Q: The target is CitB, a transcriptional regulatory protein from Vibrio cholerae, possibly just one domain of it, and the binder is an antibody Fv.

Target sequence: MNQRHVDELFNFQAKTDQLDGLPKGIDELTLIKIQEIYHHEPQAAYTAELLGQAIGISKTTARRYLEYCVASGFLEACIQHGRVGRPERLYQKR

Starting design: VH: QVQLVQSGAEVKKPGASVKVSCKASGYTNLAAFIHWVRQAPGQRLEWMGDIYLLTGYTGYNQKFKGRVTITRDTSASTAYMELSSLRSEDTAVYYCARDDGNGLESWGQGTLVTVSS VL: DIVMTQSPLSLPVTPGEPASISCRSRQSLLDGYGDNNLAWYLQKPGQSPQLLIYKASNRASGVPDRFSGSGSGTDFTLKISRVEAEDVGVYYCFQNYDDLKTFGGGTKLEIK

Backbone model:
């Protein structure tokens, strides 16, 4: 686990006023809300649907944020098994 | 500004598979989705699935029940859609489209796939 | 899953006159940030679709001012203030609120 990447992600708000380096579709405040959920509850695992419900965004928007967090190293994704039908992608802290 | 160029038209028999490529040219950010959308003759547009280019994670329309596989090769700036167990109803133009967060902003030219016996 | 219903299916218009296209979704497309996850596309004859409007009311780059989108929740409208010959084609609404993306049935705009 790269703690520097995690720390840099969390220090983003402290530097304030900078949206440079974030892709289109990724809002800094929403990213911080997601980070805070996992800081408050480090063992939490969410689907895109459940995270979307938790912070009031669409499933599509939640999926975009969560995949960005996986790509940046803040989260990891795994497959939820044991349900009939399709496996679901769960997002949890590394 | 991003141009998407798709592979050429294909003629297939029922039961075969087809793999359509979608190559991006110009500068591209990998924090984007590539979507696949098809259109049967005279019919509406139909979403098939997508892929996030950074992680390779895919979402699929369940209508296709695992017959669709979407992949990407980031080093080649190319996404792929493979449709297996082809039926005559799969005769359509297949489009790729890039989504940077403001909808399906750039579209490929389309690839006609004809399934006939 | 989210059914998108457009009307009319066919829209003959005299050049210079206004046009209006309706799209209704079975479920609300409004999220908690106040964004409506609804887009409009135009497919001109023989061409790939092109984005006209995103988030219900924002014109995409290069789209003329005569195109405007409105509505919220489940009811959306695309308006063309003065139809030109180049506007001929099929107009589609599209939702990306849900993980299963869906298009409306299309509205064919024709010159009368």
């Amino acid at each position: 686990m790269n703690q520097r990447h995690v720390d840099e992600l969390f220090n983003f708000q402290a530097k304030t006023d900078q949206l440079d380096g974030l892709p289109k579709g990724i809002d800094e405040l929403t990213l911080i809300k997601i980070q805070e959920i996992y800081h408050h509850e480090p063992q939490a695992a969410y689907t895109a649907e459940l995270l979307g419900q938790a912070i009031g965004i669409s499933k599509t928007t939640a999926r975009r944020y969560l995949e960005y967090c996986v790509a940046s190293g803040f989260l990891e994704a795994c497959i939820q098994h044991g349900r009939v039908g399709r496996p679901e992608r769960l997002y949890q802290k590394r | 500004q991003v141009q998407l160029v798709q592979s050429g038209a294909e003629v297939k028999k029922p039961g075969a598979s087809v793999k359509v490529s979608c190559k991006a040219s110009g500068y591209t950010n990998l924090a984007a989705f590539i979507h696949w959308v098809r259109q049967a003759p005279g019919q509406r547009l139909e979403w098939m699935g997508d892929i996030y280019l950074l992680t390779g994670y895919t979402g699929y329309n369940q209508k296709f029940k695992g017959r669709v596989t979407i992949t990407r090769d980031t080093s080649a700036s190319t996404a792929y859609m493979e449709l297996s167990s082809l039926r005559s109803e799969d005769t359509a133009v297949y489009y790729c489209a890039r989504d940077d967060g403001n909808g399906l902003e750039s579209w490929g030219q389309g690839t006609l796939v004809t399934v006939s016996s | 899953d989210i059914v998108m219903t457009q009307s009319p299916l066919s829209l003959p218009v005299t050049p210079g006159e206004p046009a209006s296209i309706s799209c209704r979704s079975r479920q609300s497309l409004l999220d908690g940030y106040g964004d409506n996850n609804l887009a409009w596309y135009l497919q001109k004859p023989g061409q790939s679709p092109q984005l006209l409007i995103y988030k219900a009311s924002n014109r995409a780059s290069g789209v003329p001012d005569r195109f405007s989108g409105s509505g919220s929740g489940t009811d959306f409208t695309l308006k063309i203030s003065r139809v030109e010959a180049e506007d001929v084609g099929v107009y589609y609404c599209f939702q990306n609120y849900d993980d299963l993306k869906t298009f409306g049935g299309g509205t064919k705009l024709e010159i009368k």

Where does the antibody sit?

A: The light chain covers target Gly56 to Thr60, where a loop enters a helix. The heavy chain lies along that helix, facing target Arg63, Arg64 and Glu67. Numbering is sequential along each chain and follows no antibody scheme. All structures and mutation effects here come from calculation, not experiment.

Q: What happens with heavy-chain p.Tyr52His and p.Gly101Lys?

A: Predicted binding is far weaker, so the starting design remains the current lead. Heavy-chain Tyr52 rests against target Glu67, while heavy-chain Gly101 grazes target Arg64. The mutant cannot be placed reliably. A lysine near that arginine could be repelled, but neither mutation can be blamed separately.

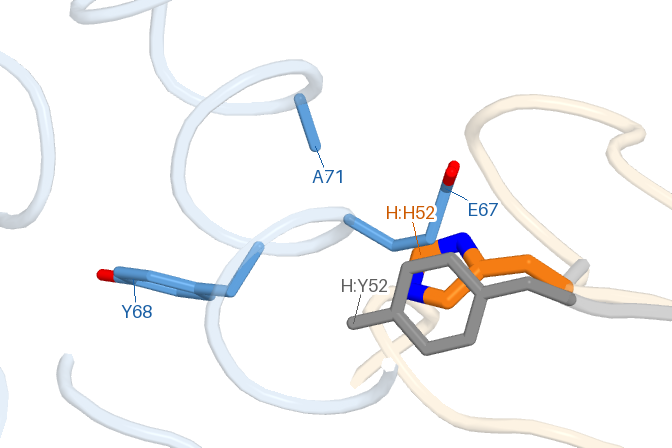
Heavy-chain p.Tyr52His near target Glu67, Tyr68 and Ala71, with the old side chain gray, the new one orange and target residues blue. Here and below, any dashes link polar atoms that lie close in one sampled model; the text counts only contacts that most of the models share.

Q: What about light-chain p.Asp99Thr?

A: This design is predicted to bind better and becomes the current lead. The aspartate in CDR-L3 only brushes target Lys59 and Thr60, whereas threonine sits against target Lys59 and Arg63. Its methyl group may suit the hydrocarbon stems of those side chains. Elsewhere, light-chain Lys101 moves away from the similarly charged target Arg63, and light-chain Tyr33 loses its packing against target Thr30.

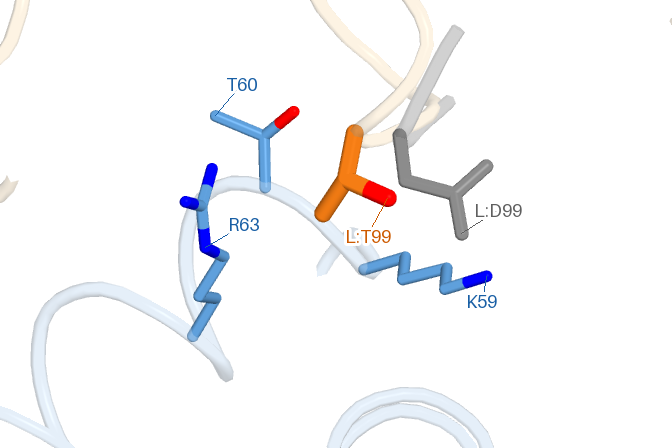
Light-chain p.Asp99Thr with target Lys59, Thr60 and Arg63.

Q: How do heavy-chain p.Ala31Leu and p.Ala32Tyr fare together?

A: They are strongly disfavored by the calculation and are dropped. In CDR-H1, Ala31 lies against target Pro23, and its neighbor Ala32 has no lasting target contact. Larger side chains might crowd the loop, but there is no trustworthy model of the mutant complex to show it.

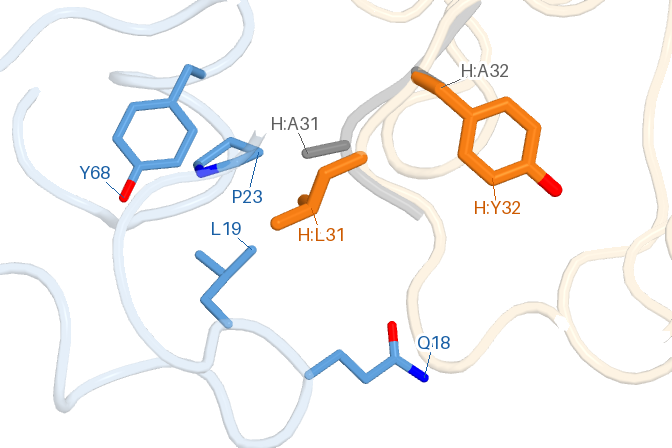
Heavy-chain p.Ala31Leu and p.Ala32Tyr with target Gln18, Leu19, Pro23 and Tyr68.

Q: And heavy-chain p.Leu54Gly with light-chain p.Tyr33Gln?

A: Predicted binding is stronger, and both join the current lead. Glycine in CDR-H2 gives up most of the leucine's contact with target Ala71. Glutamine in CDR-L1 loses the tyrosine's hydrogen bonds to target Thr30 and Lys33, but keeps the backbone hydrogen bond to target Gly56 and the packing against target Ile57. Light-chain Lys101 also returns near target Arg63. These contacts do not explain the gain, and either mutation could be responsible.

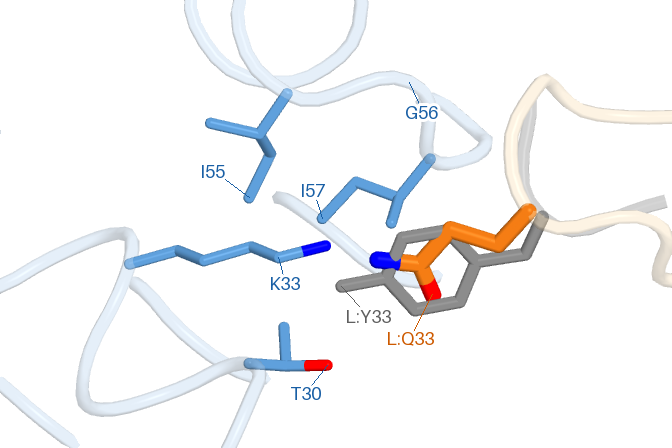
Light-chain p.Tyr33Gln with target Thr30, Lys33, Gly56 and Ile57.

Q: What comes of heavy-chain p.Ala32Tyr plus light-chain p.Asn37His?

A: The design scores level with the current lead, which stays. In CDR-L1, histidine settles against target Ser58, where asparagine only skims target Ser58 and Thr61. The tyrosine just reaches target Arg64, heavy-chain Asp99 gains a backbone hydrogen bond with that arginine, and light-chain Lys101 leaves target Arg63, all without net benefit.

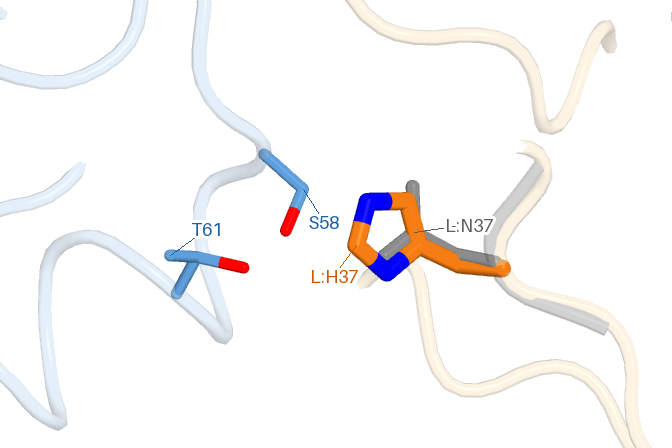
Light-chain p.Asn37His with target Ser58 and Thr61.

Q: What does light-chain p.Asp98Ser do?

A: It is predicted to be damaging and is not kept. Serine preserves the backbone hydrogen bond to target Thr60 but loses the aspartate's salt bridge to target Lys59. That suggests a negative charge is useful at this CDR-L3 position.

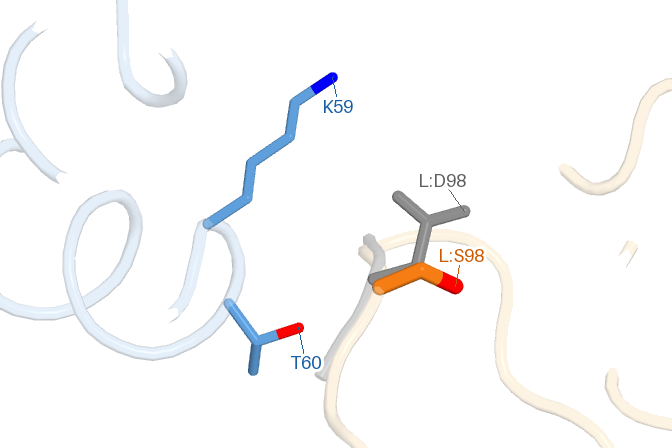
Light-chain p.Asp98Ser with target Lys59 and Thr60.

Q: And heavy-chain p.Tyr52Phe?

A: This design is predicted to bind worse, so tyrosine stays. Both rings lie against target Glu67 and Tyr68, leaving no obvious cause in the contacts. Since only the hydroxyl is removed, a polar tip may suit this partly charged surface.

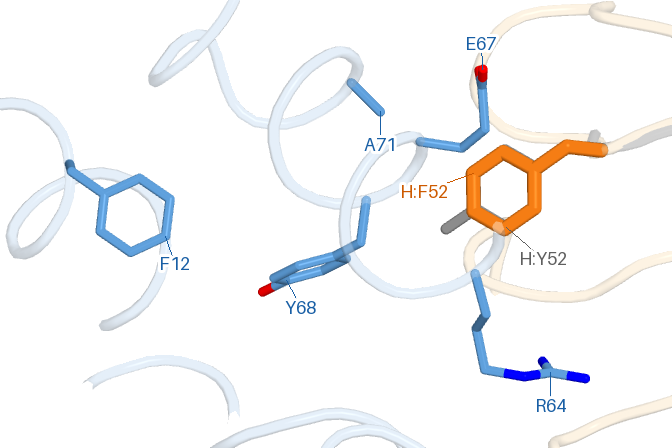
Heavy-chain p.Tyr52Phe with target Arg64, Glu67, Tyr68 and Ala71.

Q: How about heavy-chain p.Asn29His?

A: Predicted binding is essentially unchanged, and the current lead stands. The asparagine in CDR-H1 leans on target Thr16, while histidine makes glancing contact with target Asp17 and Pro23. Neither arrangement seems to matter much.

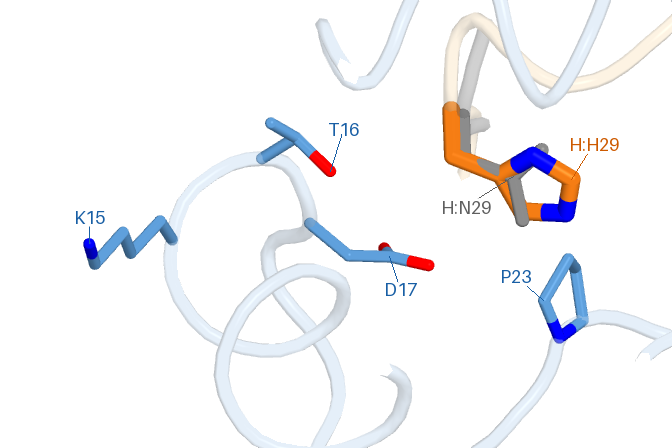
Heavy-chain p.Asn29His with target Lys15, Thr16, Asp17 and Pro23.

Q: What about heavy-chain p.Leu104Phe with light-chain p.Asn37His?

A: The pair scores above the current lead and replaces it. Neither leucine nor phenylalanine at this CDR-H3 position holds a target contact. Histidine again meets target Ser58, and heavy-chain Asp99 again gains its backbone hydrogen bond with target Arg64. Both contacts also appear in the neutral design with heavy-chain p.Ala32Tyr, so they cannot be the whole explanation. Phenylalanine may support the loop from within, or that tyrosine may cancel a benefit from histidine.

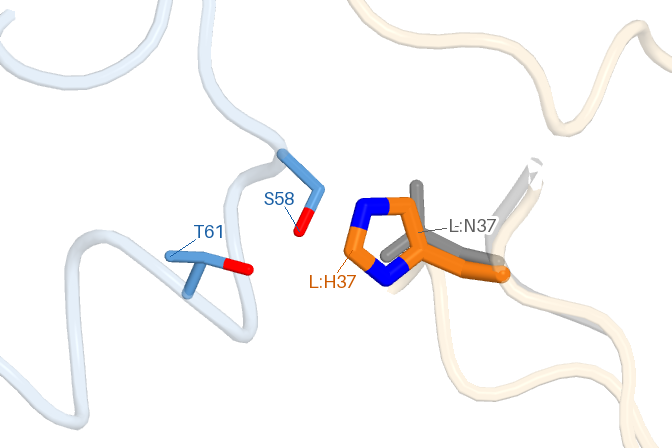
Light-chain p.Asn37His beside target Ser58 and Thr61.

Q: What do heavy-chain p.Ala31Leu and p.Ala32Tyr do on this background?

A: Predicted binding is weaker, and both alanines stay. Leucine touches target Pro23 and Tyr68 as alanine does, and the tyrosine finds no stable partner. Heavy-chain Asp100 gains a backbone hydrogen bond with target Gly25, but heavy-chain Asp99 loses its salt bridge and hydrogen bond to target Arg64, and heavy-chain Thr55 no longer packs against target Glu67. The added bulk may shift neighboring loops.

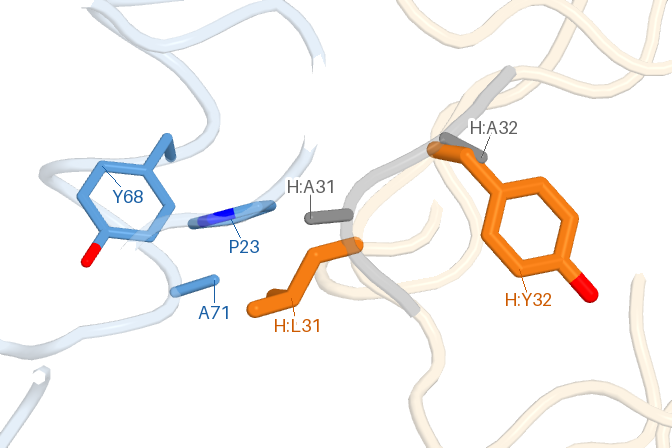
Heavy-chain p.Ala31Leu and p.Ala32Tyr with target Pro23, Tyr68 and Ala71.

Q: And heavy-chain p.Ala31Leu alone?

A: It scores below the current lead and is dropped. The partners remain target Pro23 and Tyr68, so no lost contact accounts for it. Leucine is unfavorable even without the neighboring tyrosine, perhaps because this spot has room only for a small side chain.

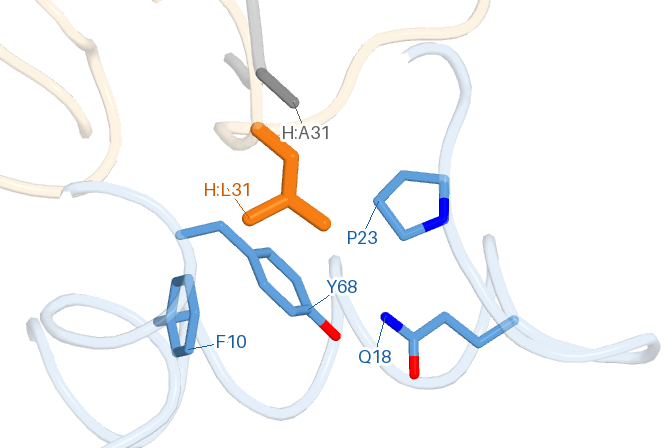
Heavy-chain p.Ala31Leu with target Phe10, Gln18, Pro23 and Tyr68.

Q: What is the effect of heavy-chain p.Thr28Ser?

A: It is predicted to be tolerated, with no gain to carry forward. Threonine in CDR-H1 hardly reaches target Gln18, and serine has no persistent contact, so this position looks peripheral.

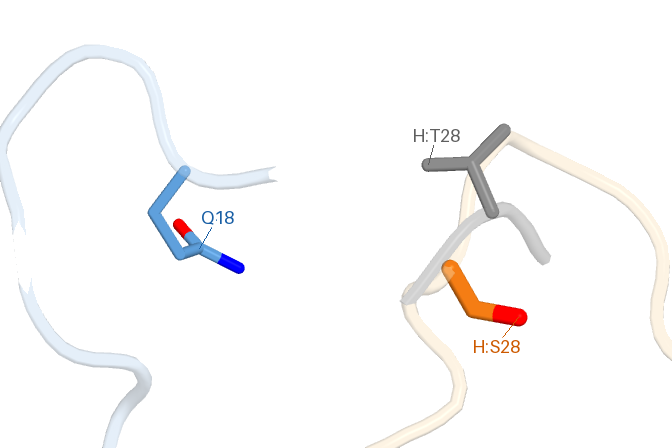
Heavy-chain p.Thr28Ser with target Gln18.

Q: And light-chain p.Asn96Thr?

A: The design scores about the same, so asparagine stays. The hydrogen bond to target Thr60 survives, plausibly because it uses the backbone. Light-chain Lys101 loses its own hydrogen bond to that threonine at no apparent cost.

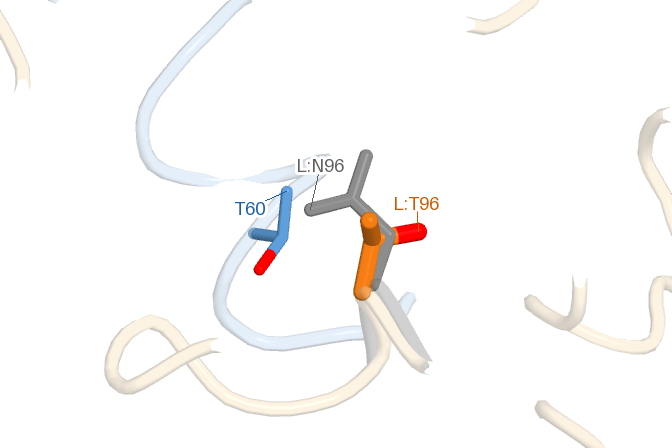
Light-chain p.Asn96Thr with target Thr60.

Q: How do heavy-chain p.Tyr52Thr and p.Tyr57Trp fare?

A: This design is predicted to bind far worse and is set aside. In CDR-H2, threonine keeps contact with target Glu67 but loses target Tyr68, while tryptophan adds target Ile79 to the existing partners, Glu67 and Arg89. CDR-H1 rearranges too: its Ala31 trades target Pro23 for Ile26, its Leu30 meets target Tyr68, and its Asn29 bonds to the backbone of target Lys24. Losing heavy-chain Tyr52 is a plausible cause, given the other replacements there, but tryptophan may contribute.

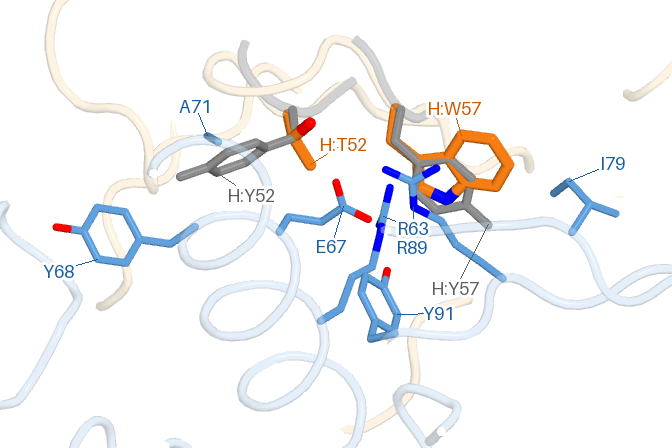
Heavy-chain p.Tyr52Thr and p.Tyr57Trp with target Glu67, Tyr68, Ile79 and Arg89.

Q: What about heavy-chain p.Glu105Asp?

A: Predicted binding holds steady, and the current lead keeps glutamate. Either acid in CDR-H3 forms a salt bridge with target Lys24, whose flexible side chain can probably absorb the difference in length.

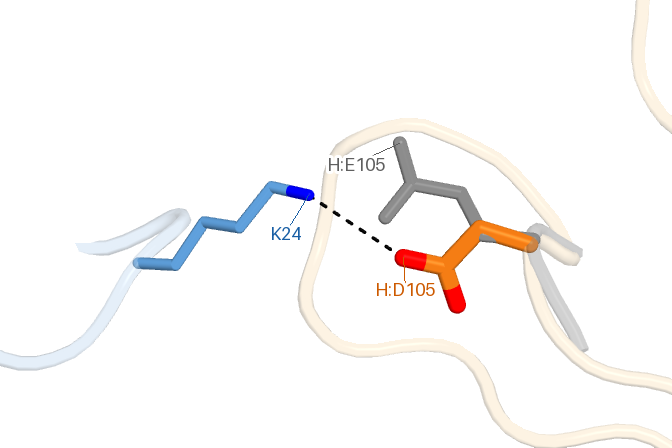
Heavy-chain p.Glu105Asp with target Lys24.

Q: Which design is best overall?

A: It carries heavy-chain p.Leu54Gly and p.Leu104Phe with light-chain p.Tyr33Gln, p.Asn37His and p.Asp99Thr. Its predicted binding is far stronger than that of the starting design, and its interface is modelled with confidence.

Final design: VH: QVQLVQSGAEVKKPGASVKVSCKASGYTNLAAFIHWVRQAPGQRLEWMGDIYLGTGYTGYNQKFKGRVTITRDTSASTAYMELSSLRSEDTAVYYCARDDGNGFESWGQGTLVTVSS VL: DIVMTQSPLSLPVTPGEPASISCRSRQSLLDGQGDNHLAWYLQKPGQSPQLLIYKASNRASGVPDRFSGSGSGTDFTLKISRVEAEDVGVYYCFQNYDTLKTFGGGTKLEIK

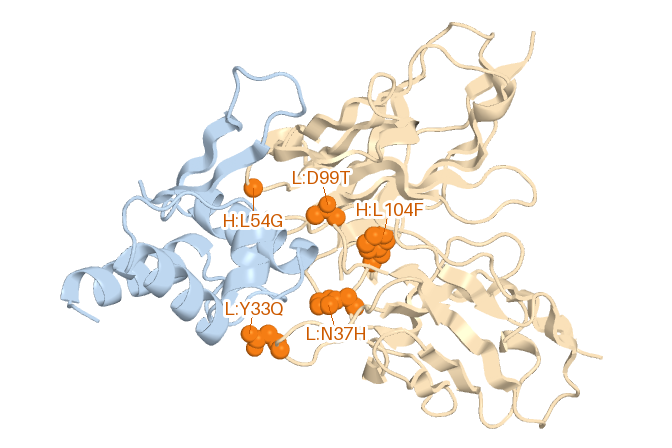
The whole final complex, with the target pale blue, the binder pale orange and side chains that differ from the start as orange spheres.

Q: So what does this target want from a binder?

A: The predictions favor acids facing its basic residues: heavy-chain Asp50 at target Arg63, heavy-chain Asp99 at target Arg64, and either acid at heavy-chain position 105 for target Lys24. Near target Lys59, they prefer threonine to aspartate at light-chain position 99, but aspartate to serine at 98, although that salt bridge is absent from the final model.

Along the helix, heavy-chain Phe33, Tyr52, Thr55 and Tyr57 supply the packing, with a small heavy-chain Ala31 against target Pro23 and Tyr68. The light chain holds target Gly56 and Thr60 largely through backbone hydrogen bonds, which leaves some freedom in the side chains at its positions 33 and 96. Heavy-chain Gly54 with light-chain Gln33, and heavy-chain Phe104 with light-chain His37, are supported only as pairs. The calculation disfavors enlarging heavy-chain Ala31 to leucine and replacing heavy-chain Tyr52, even with phenylalanine.